The starting design was a nanobody against a DUF305 domain-containing protein from Terrabacter sp. Soil810, lying on a largely hydrophobic, helical surface. All structures and binding effects here are computational estimates that only experiments could confirm.

Target sequence: MSMFDGLSLMSMEEMTQLVTATGASFDRMWMQMMIKHHERAVAVARTELSQGSNGEAKQLAQAIIDARTKEIATMRALLKSALK

Starting nanobody: EVQLAESGGGLVEPGGSLRLSCAASGRLSDYLWVGWGRQAPGKQRELVATIDPGGAINYVDSVKGRFTISRDNAKNTVYLQMNSLKPEDTAVYYCNALRPVSAGGARTSWGQGTQVTVSS

Here is the predicted structure of the unmutated complex.
């Protein structure tokens, strides 16, 4: 669920390129796009940690960082093995 | 495998309207994105309208204000209302859906297409 929330930030051109790709090309594009989105979400969450004043909001920001970082690592590992 | 079936295409005069429908075999609420693409003669297929998981709708500039995408999750149907049609809109229109699969991946599906011809 939360892993896919970032699709709303993809442009029509990016989505066109993705959905017209097939096979391994689709999988690589998908994971590369998801990693980029996750890195943006982590950056936003880090800003909330440093600049926000609400403790519950900061706890949510830390949880987002932790989850997205794990997902990034998983996707990077999959990209590495697919390139071999 | 999810099946998508388009209908509603046809021949129409410039300025006319058509409503395309796309019936999905699975639950639309399980999809990450739904949308419509088109392929004009001699051109590559392009997305023209999408609904993302949050319900946000996007259009390419060439159809903004003329086309409206909507969905009815109870009927598992996606619609494209096309108004003020121009000859440049002539294309095969395809329904598209993106669904999640295991390990954080996704798969895309396209329908068979429905021809829209705008000609005087």
């Amino acid at each position: 669920m939360s892993m896919f929330d970032g699709l709303s930030l993809m442009s029509m051109e990016e989505m066109t390129q993705l959905v017209t790709a097939t096979g391994a090309s689709f999988d690589r594009m998908w994971m590369q796009m998801m990693i980029k989105h996750h890195e943006r979400a982590v950056a936003v969450a880090r800003t909330e940690l440093s600049q926000g004043s609400n403790g519950e909001a900061k706890q949510l920001a830390q949880a987002i960082i932790d989850a997205r970082t794990k997902e990034i690592a998983t996707m990077r590992a999959l990209l590495k093995s697919a390139l071999k | 495998e999810v099946q998508l079936a388009e209908s509603g295409g046809g021949l129409v005069e410039p300025g006319g309207s058509l409503r395309l429908s796309c019936a999905a075999s699975g639950r639309l609420s399980d999809y990450l994105w739904v949308g419509w693409g088109r392929q004009a003669p001699g051109k590559q297929r392009e997305l023209v309208a999408t609904i993302d998981p949050g319900g946000a709708i996007n259009y390419v500039d060439s159809v903004k204000g003329r086309f409206t995408i909507s969905r009815d999750n109870a009927k598992n149907t996606v619609y494209l209302q096309m108004n003020s049609l121009k000859p440049e809109d002539t294309a095969v229109y395809y329904c598209n859906a993106l669904r999640p699969v295991s390990a954080g991946g996704a798969r895309t599906s396209w329908g068979q297409g429905t021809q829209v011809t705008v000609s005087s």

Residues are numbered sequentially along each chain, not by an antibody scheme. The nanobody's CDR3 covered the target's Val19, Phe26 and Trp30, and its Arg107 formed a salt bridge with target Asp27. CDR2 rested on target Met12, while CDR1 reached Phe4, Leu7, Met15 and Trp30. Framework residues Leu47 and Trp110 both lay against target Val19 and hydrogen-bonded to Thr16 and Val19, respectively. Every mutation below was in the nanobody and was judged against the working design, the best one so far.

The first mutant, Leu98Val, shortened a CDR3 side chain that rested on target Phe26 and Trp30. Predicted binding was essentially unchanged, and the mutation was not kept. Valine left both rings and only grazed Val19, suggesting that leucine's reach was dispensable in this pose.

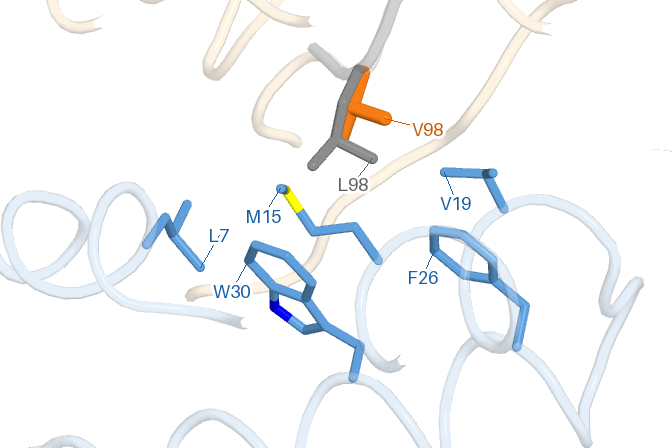
Leu98Val near target Val19, Phe26 and Trp30, with the old side chain gray, the new one orange and target residues blue. The close-ups each come from a single predicted structure, whose polar contacts are dashed; the description keeps to bonds found in a majority of the models.

Thr50Met and Asp52Leu in CDR2 were combined with Leu98Thr and Arg107Trp in CDR3. Thr50 had contacted target Met12, Asp52 had brushed Ser8, Leu98 had met Phe26 and Trp30, and Arg107 had paired with Asp27. The mutant underperformed badly in silico and could not be placed reliably on the target. Removing a charge pair while putting a polar residue beside aromatic rings may have contributed, but no single cause could be identified.

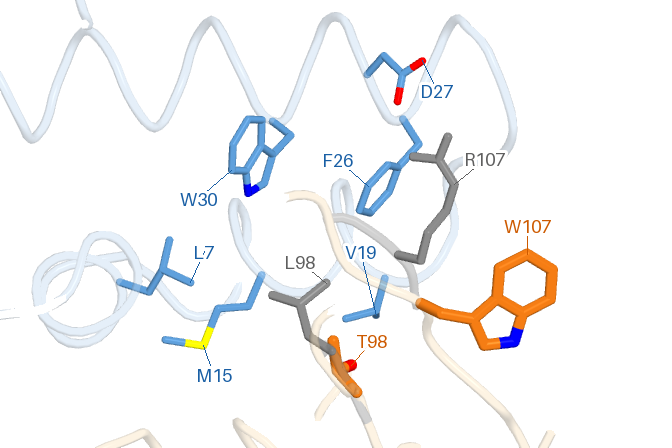
Leu98Thr and Arg107Trp with target Val19, Phe26, Asp27 and Trp30.

Thr108Ser removed a methyl group from a CDR3 residue lying against target Val19 and Phe26. It was predicted to strengthen binding and became the working design. Serine touched the same residues, so the contacts did not explain the gain; the unbranched side chain may simply have fitted more easily.

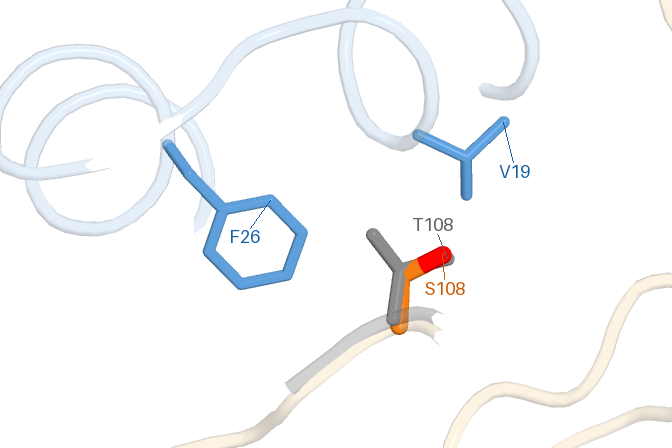
Thr108Ser beside target Val19 and Phe26.

Next came Tyr59Phe in CDR2 with Leu98Val, Gly104Ala and Ser108Asp in CDR3. Tyr59 had skimmed target Met12 and the Gly104 backbone had hydrogen-bonded to Trp30, while Leu98 and Ser108 had shared Phe26 and touched Trp30 and Val19, respectively. Predicted binding was sharply reduced, and no dependable pose emerged. Aspartate beside hydrophobic Val19 and Phe26 was a plausible liability, since burying a charge is costly, but it was not tested alone.

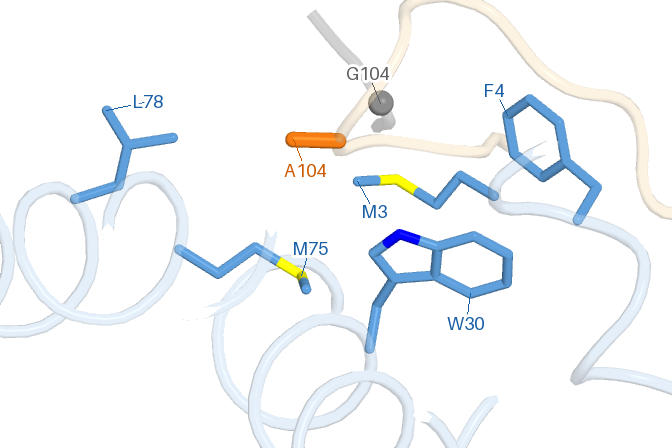
Gly104Ala among target Met3, Phe4, Trp30, Met75 and Leu78.

Asp52Asn, Asn96Ser and Ala106Arg altered a residue at the fringe of target Ser8 and two CDR3 residues, Asn96 against Val19 and Ala106 against Phe26 and Trp30. This mutant was expected to be a much weaker binder. Its placement was too uncertain to read contacts from, though a long, charged arginine might have struggled in the space alanine had occupied.

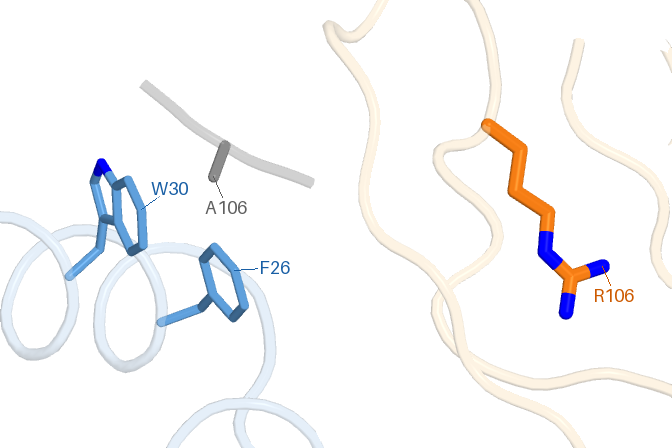
Ala106Arg, overlaid on the earlier design's pose, with target Phe26 and Trp30.

Asn58Trp put a large ring system at a CDR2 position touching target Met12 and Met15. Predicted binding fell steeply, leaving no well-defined complex. Although methionines often welcome aromatic partners, this site probably lacked the room or favored a polar side chain.

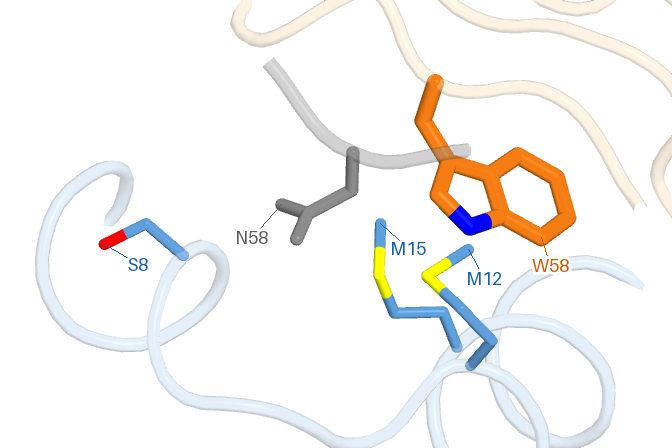
Asn58Trp near target Ser8, Met12 and Met15.

Thr50Ile, Ala56Tyr and Ser108Phe enlarged residues that had met target Met12, the edge of Ser8, and Val19 with Phe26, respectively. The combination underperformed the working design in silico. Ile50 added Met15, Tyr56 settled against Ser8, and Phe108 kept serine's partners. Elsewhere, however, the nanobody lost contacts from Leu32 to Leu7, Trp33 to Met10 and Val60 to Met12, so the added bulk may have displaced neighboring parts of the interface.

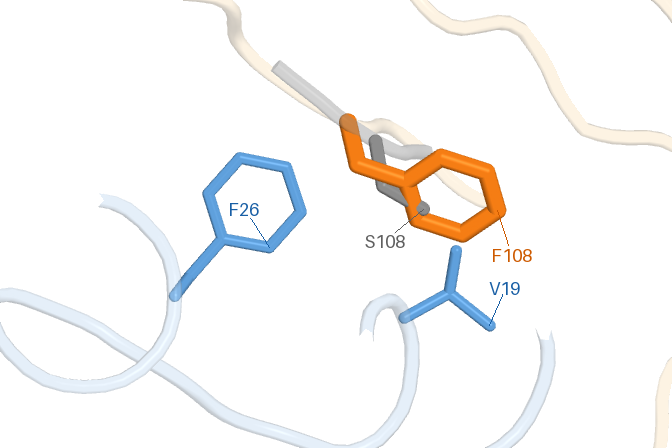
Ser108Phe beside target Val19 and Phe26.

Leu32Val in CDR1 was joined by Gly104Tyr and Ser108Asn. Leu32 had rested on target Phe4, Leu7 and Trp30, Gly104 had made its backbone hydrogen bond to Trp30, and Ser108 had touched Val19 and Phe26. Predicted binding was improved, and all three mutations were carried forward. The pose shifted: Val32 had no lasting target contact, and the Arg107 salt bridge disappeared. Tyr104 now lay against the helical Thr74 and Met75, while Asn108 kept serine's partners and hydrogen-bonded to the Val19 backbone. The new surface and hydrogen bond probably outweighed the losses, though their shares could not be separated.

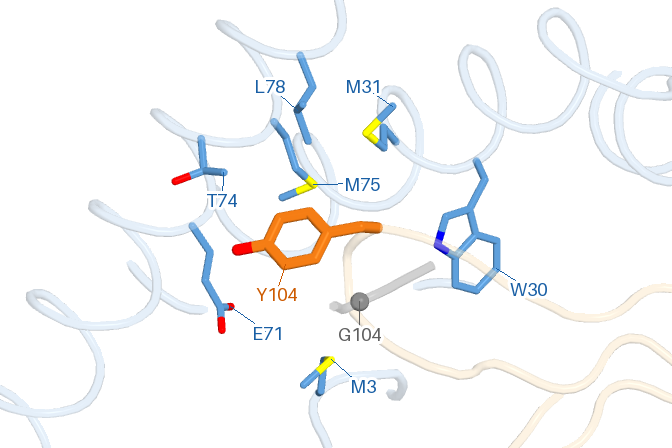
Gly104Tyr with target Trp30, Glu71, Thr74, Met75 and Leu78.

Arg99Gln, Ala103Pro, Gly105Arg and Ala106Gly all fell in CDR3. Arg99 had lacked a stable partner, Ala103 had touched target Met75 and hydrogen-bonded through its backbone to Trp30, Gly105 had grazed Trp30, and Ala106 had lain on Phe26 and Trp30. The mutant outperformed the working design in silico and replaced it. Arg105 formed a salt bridge with Asp27 and Pro103 met Glu71, while Gln99 and Gly106 made only glancing contacts. Elsewhere, the nanobody's Trp33 gained Met33 and His37, and its Asn58 hydrogen-bonded to Ser8. A reshaped loop may have seated the whole nanobody better.

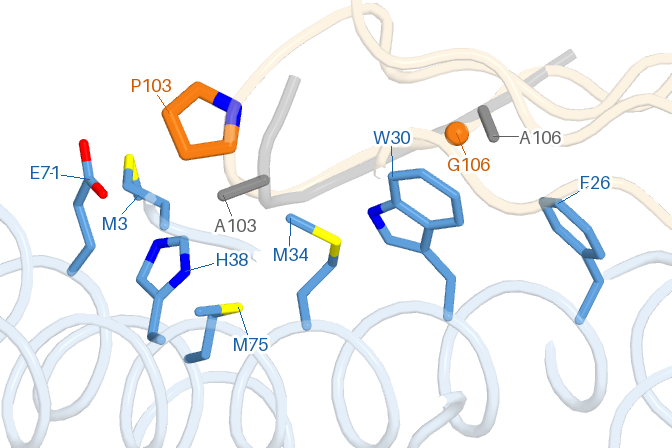
Ala103Pro and Ala106Gly near target Phe26, Trp30, Glu71 and Met75.

Pro53Gly and Gly54Tyr in CDR2 were tried with Pro100Asp and Arg105Val. Pro53 had touched target Phe4, Gly54 had brushed it, Pro100 had rested on Trp30, and Arg105 had paired with Asp27. Together they were predicted to weaken binding. Gly53 lost contact, Tyr54 hydrogen-bonded to Asp5, and Asp100 lay among Met3, Phe4 and Trp30, an unpromising setting for a charge. Val105 could not make the salt bridge, and the nanobody's Trp33 left Trp30, Met33 and His37. The new hydrogen bond apparently could not offset these changes.

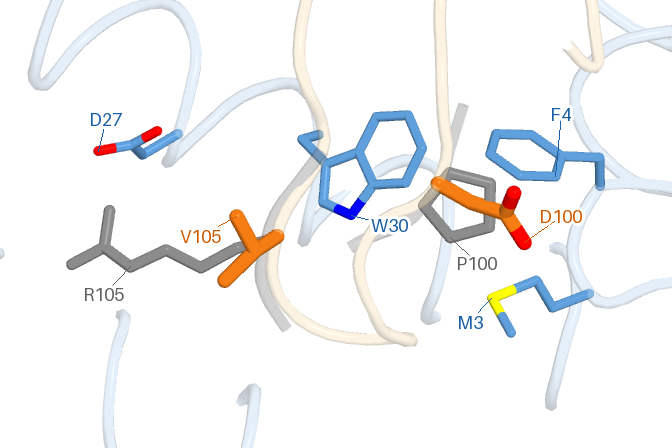
Pro100Asp and Arg105Val with target Met3, Phe4, Asp27 and Trp30.

Tyr31His in CDR1 accompanied Asn58Phe and Tyr59Arg. Tyr31 had contacted target Phe4, Asn58 had touched Met12 and hydrogen-bonded to Ser8, and Tyr59 had skimmed Met12. Predicted binding was greatly reduced. His31 lost Phe4, Arg59 stayed peripheral, and Phe58 kept Met12 without the hydrogen bond. The nanobody's Trp33 again left Trp30, Met33 and His37. Together with Asn58Trp, this suggested that aromatic residues suited position 58 poorly.

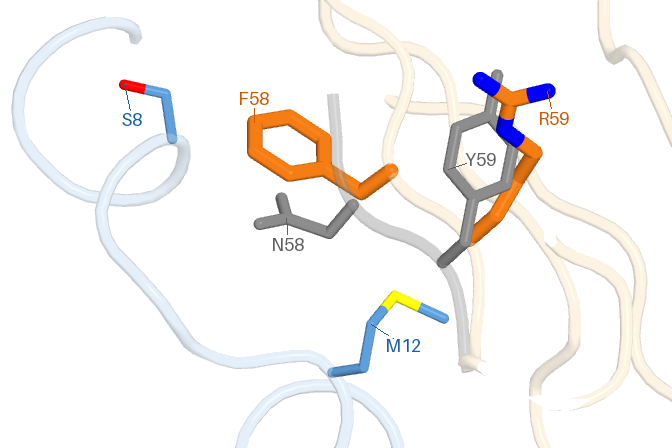
Asn58Phe and Tyr59Arg beside target Ser8 and Met12.

Trp33Phe trimmed the CDR1 ring that spanned target Met15, Trp30, Met33 and His37. The result was expected to be a weaker binder. Phenylalanine retained only Met15, while the nanobody's Leu98 lost Leu18 and Val19 and its Asn58 lost the bond to Ser8. In this setting, the larger indole seemed better able to bridge the helical surface.

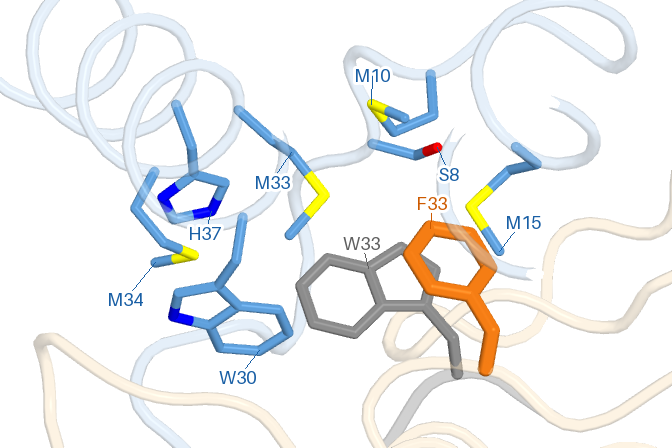
Trp33Phe with target Met15, Trp30, Met33 and His37.

Trp33Phe was then combined with Ala56Ile and Pro100Gly, replacing the same tryptophan along with residues that had touched target Gly6 and Trp30. Predicted binding stayed about level, and the working design was retained. Phe33 met Met15 and Val19, while Ile56 and Gly100 made only faint contacts, and both the Ser8 hydrogen bond and the Asp27 salt bridge were lost. However, the nanobody's Asp30 gained Phe4 and its Val32 gained Leu7 and Trp30. This resettling of CDR1 may have compensated for the smaller ring.

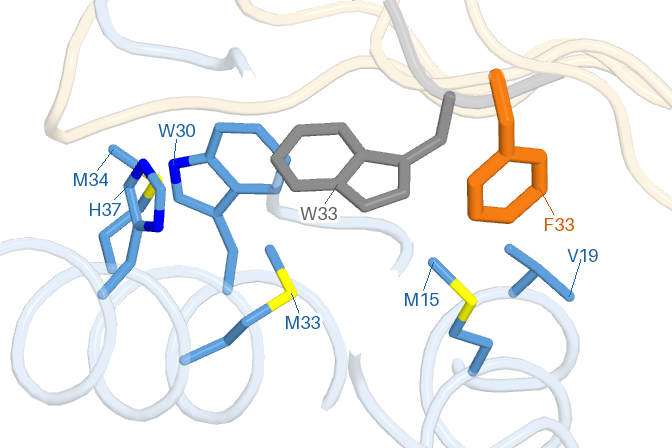
Trp33Phe with target Met15, Val19, Trp30, Met33 and His37.

Another mutant carried Tyr31Val, Pro53Tyr, Gly54Arg and Asn96His. Tyr31 and Pro53 had rested on target Phe4, Gly54 had grazed it, and Asn96 had touched Val19. It underperformed in silico. Val31 lost contact, Tyr53 kept Phe4 and hydrogen-bonded to Asp5, Arg54 brushed Ser8, and His96 stayed on Val19. The nanobody's Trp33 traded Trp30, Met33 and His37 for Val19, so gains on the target's N-terminal loop may have come at the expense of its helices.

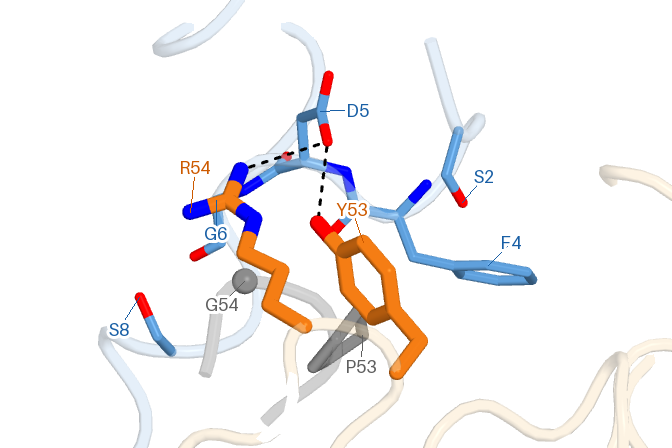
Pro53Tyr and Gly54Arg near target Phe4, Asp5, Gly6 and Ser8.

Leu98Trp enlarged a residue that now sat among target Leu18, Val19, Phe26 and Trp30. Predicted binding was reduced. Tryptophan reached Met10 and Met15 but gave up Phe26, and the nanobody's Trp33 lost Met15, Trp30 and Met33. The two indoles probably competed for the same surface, a conflict that leucine and valine would avoid.

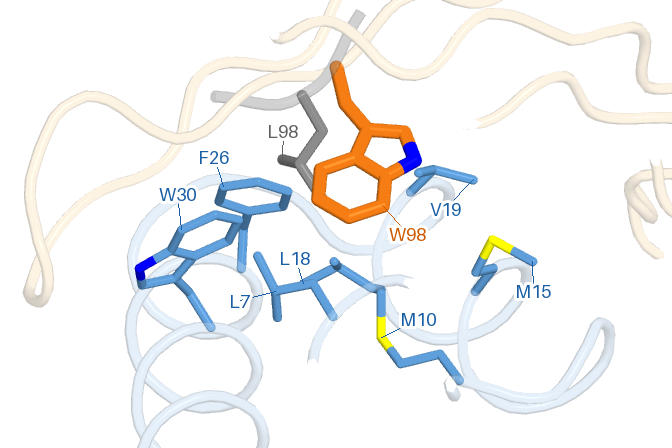
Leu98Trp among target Met10, Met15, Leu18, Val19, Phe26 and Trp30.

Ser29Asp in CDR1 was paired with Pro100Gly and Val101Phe in CDR3. Of the old residues, only Pro100 had a consistent partner, target Trp30. The mutant performed about as well as the working design in silico and was not adopted. Asp29 and Phe101 stayed clear of the target, and Gly100 only grazed Trp30. The nanobody's Tyr31 gained Met34 and Pro103 gained His38 and Met75, perhaps balancing the loss of the salt bridge and of Tyr104's contacts with Glu71 and Leu78.

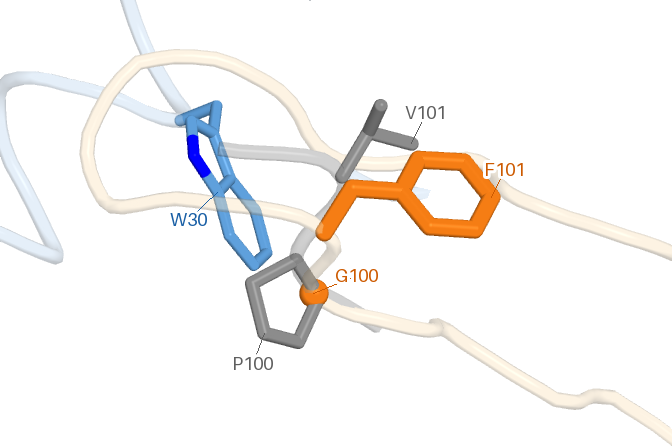
Pro100Gly and Val101Phe near target Trp30.

The best design overall carried Leu32Val, Arg99Gln, Ala103Pro, Gly104Tyr, Gly105Arg, Ala106Gly and Thr108Asn, the last reached by way of serine. It was expected to be a far stronger binder than the start, although its modelled interface was only moderately certain.

Final nanobody: EVQLAESGGGLVEPGGSLRLSCAASGRLSDYVWVGWGRQAPGKQRELVATIDPGGAINYVDSVKGRFTISRDNAKNTVYLQMNSLKPEDTAVYYCNALQPVSPYRGRNSWGQGTQVTVSS

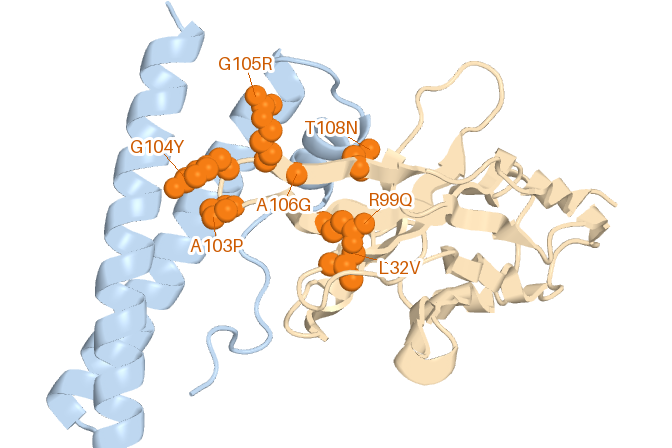
The final complex, with the target pale blue, the nanobody pale orange and side chains that differ from the start as orange spheres.

The predictions favored a binder that covered the target's hydrophobic helical face with well-fitted side chains. At the center, they favored tryptophan at nanobody position 33, spanning Met15, Trp30, Met33 and His37, beside a modest aliphatic residue at 98. Around target Val19, they favored a small, neutral polar residue at 108, alongside framework Leu47 and Trp110, which were never varied. The preferred CDR3 also placed tyrosine at 104 against Glu71, Thr74, Met75 and Leu78, and arginine at 105 opposite Asp27, though both arrived with other mutations and the salt bridge could be lost without a net penalty. Near target Ser8 and Met12, asparagine was preferred at 58.

The predictions argued against aromatic residues at 58 and tryptophan at 98 and, less directly, against charge or bulk crowded into hydrophobic sites at 100, 106 and 108. They gave little reason to pursue new contacts that pulled the nanobody's Trp33 off the helices.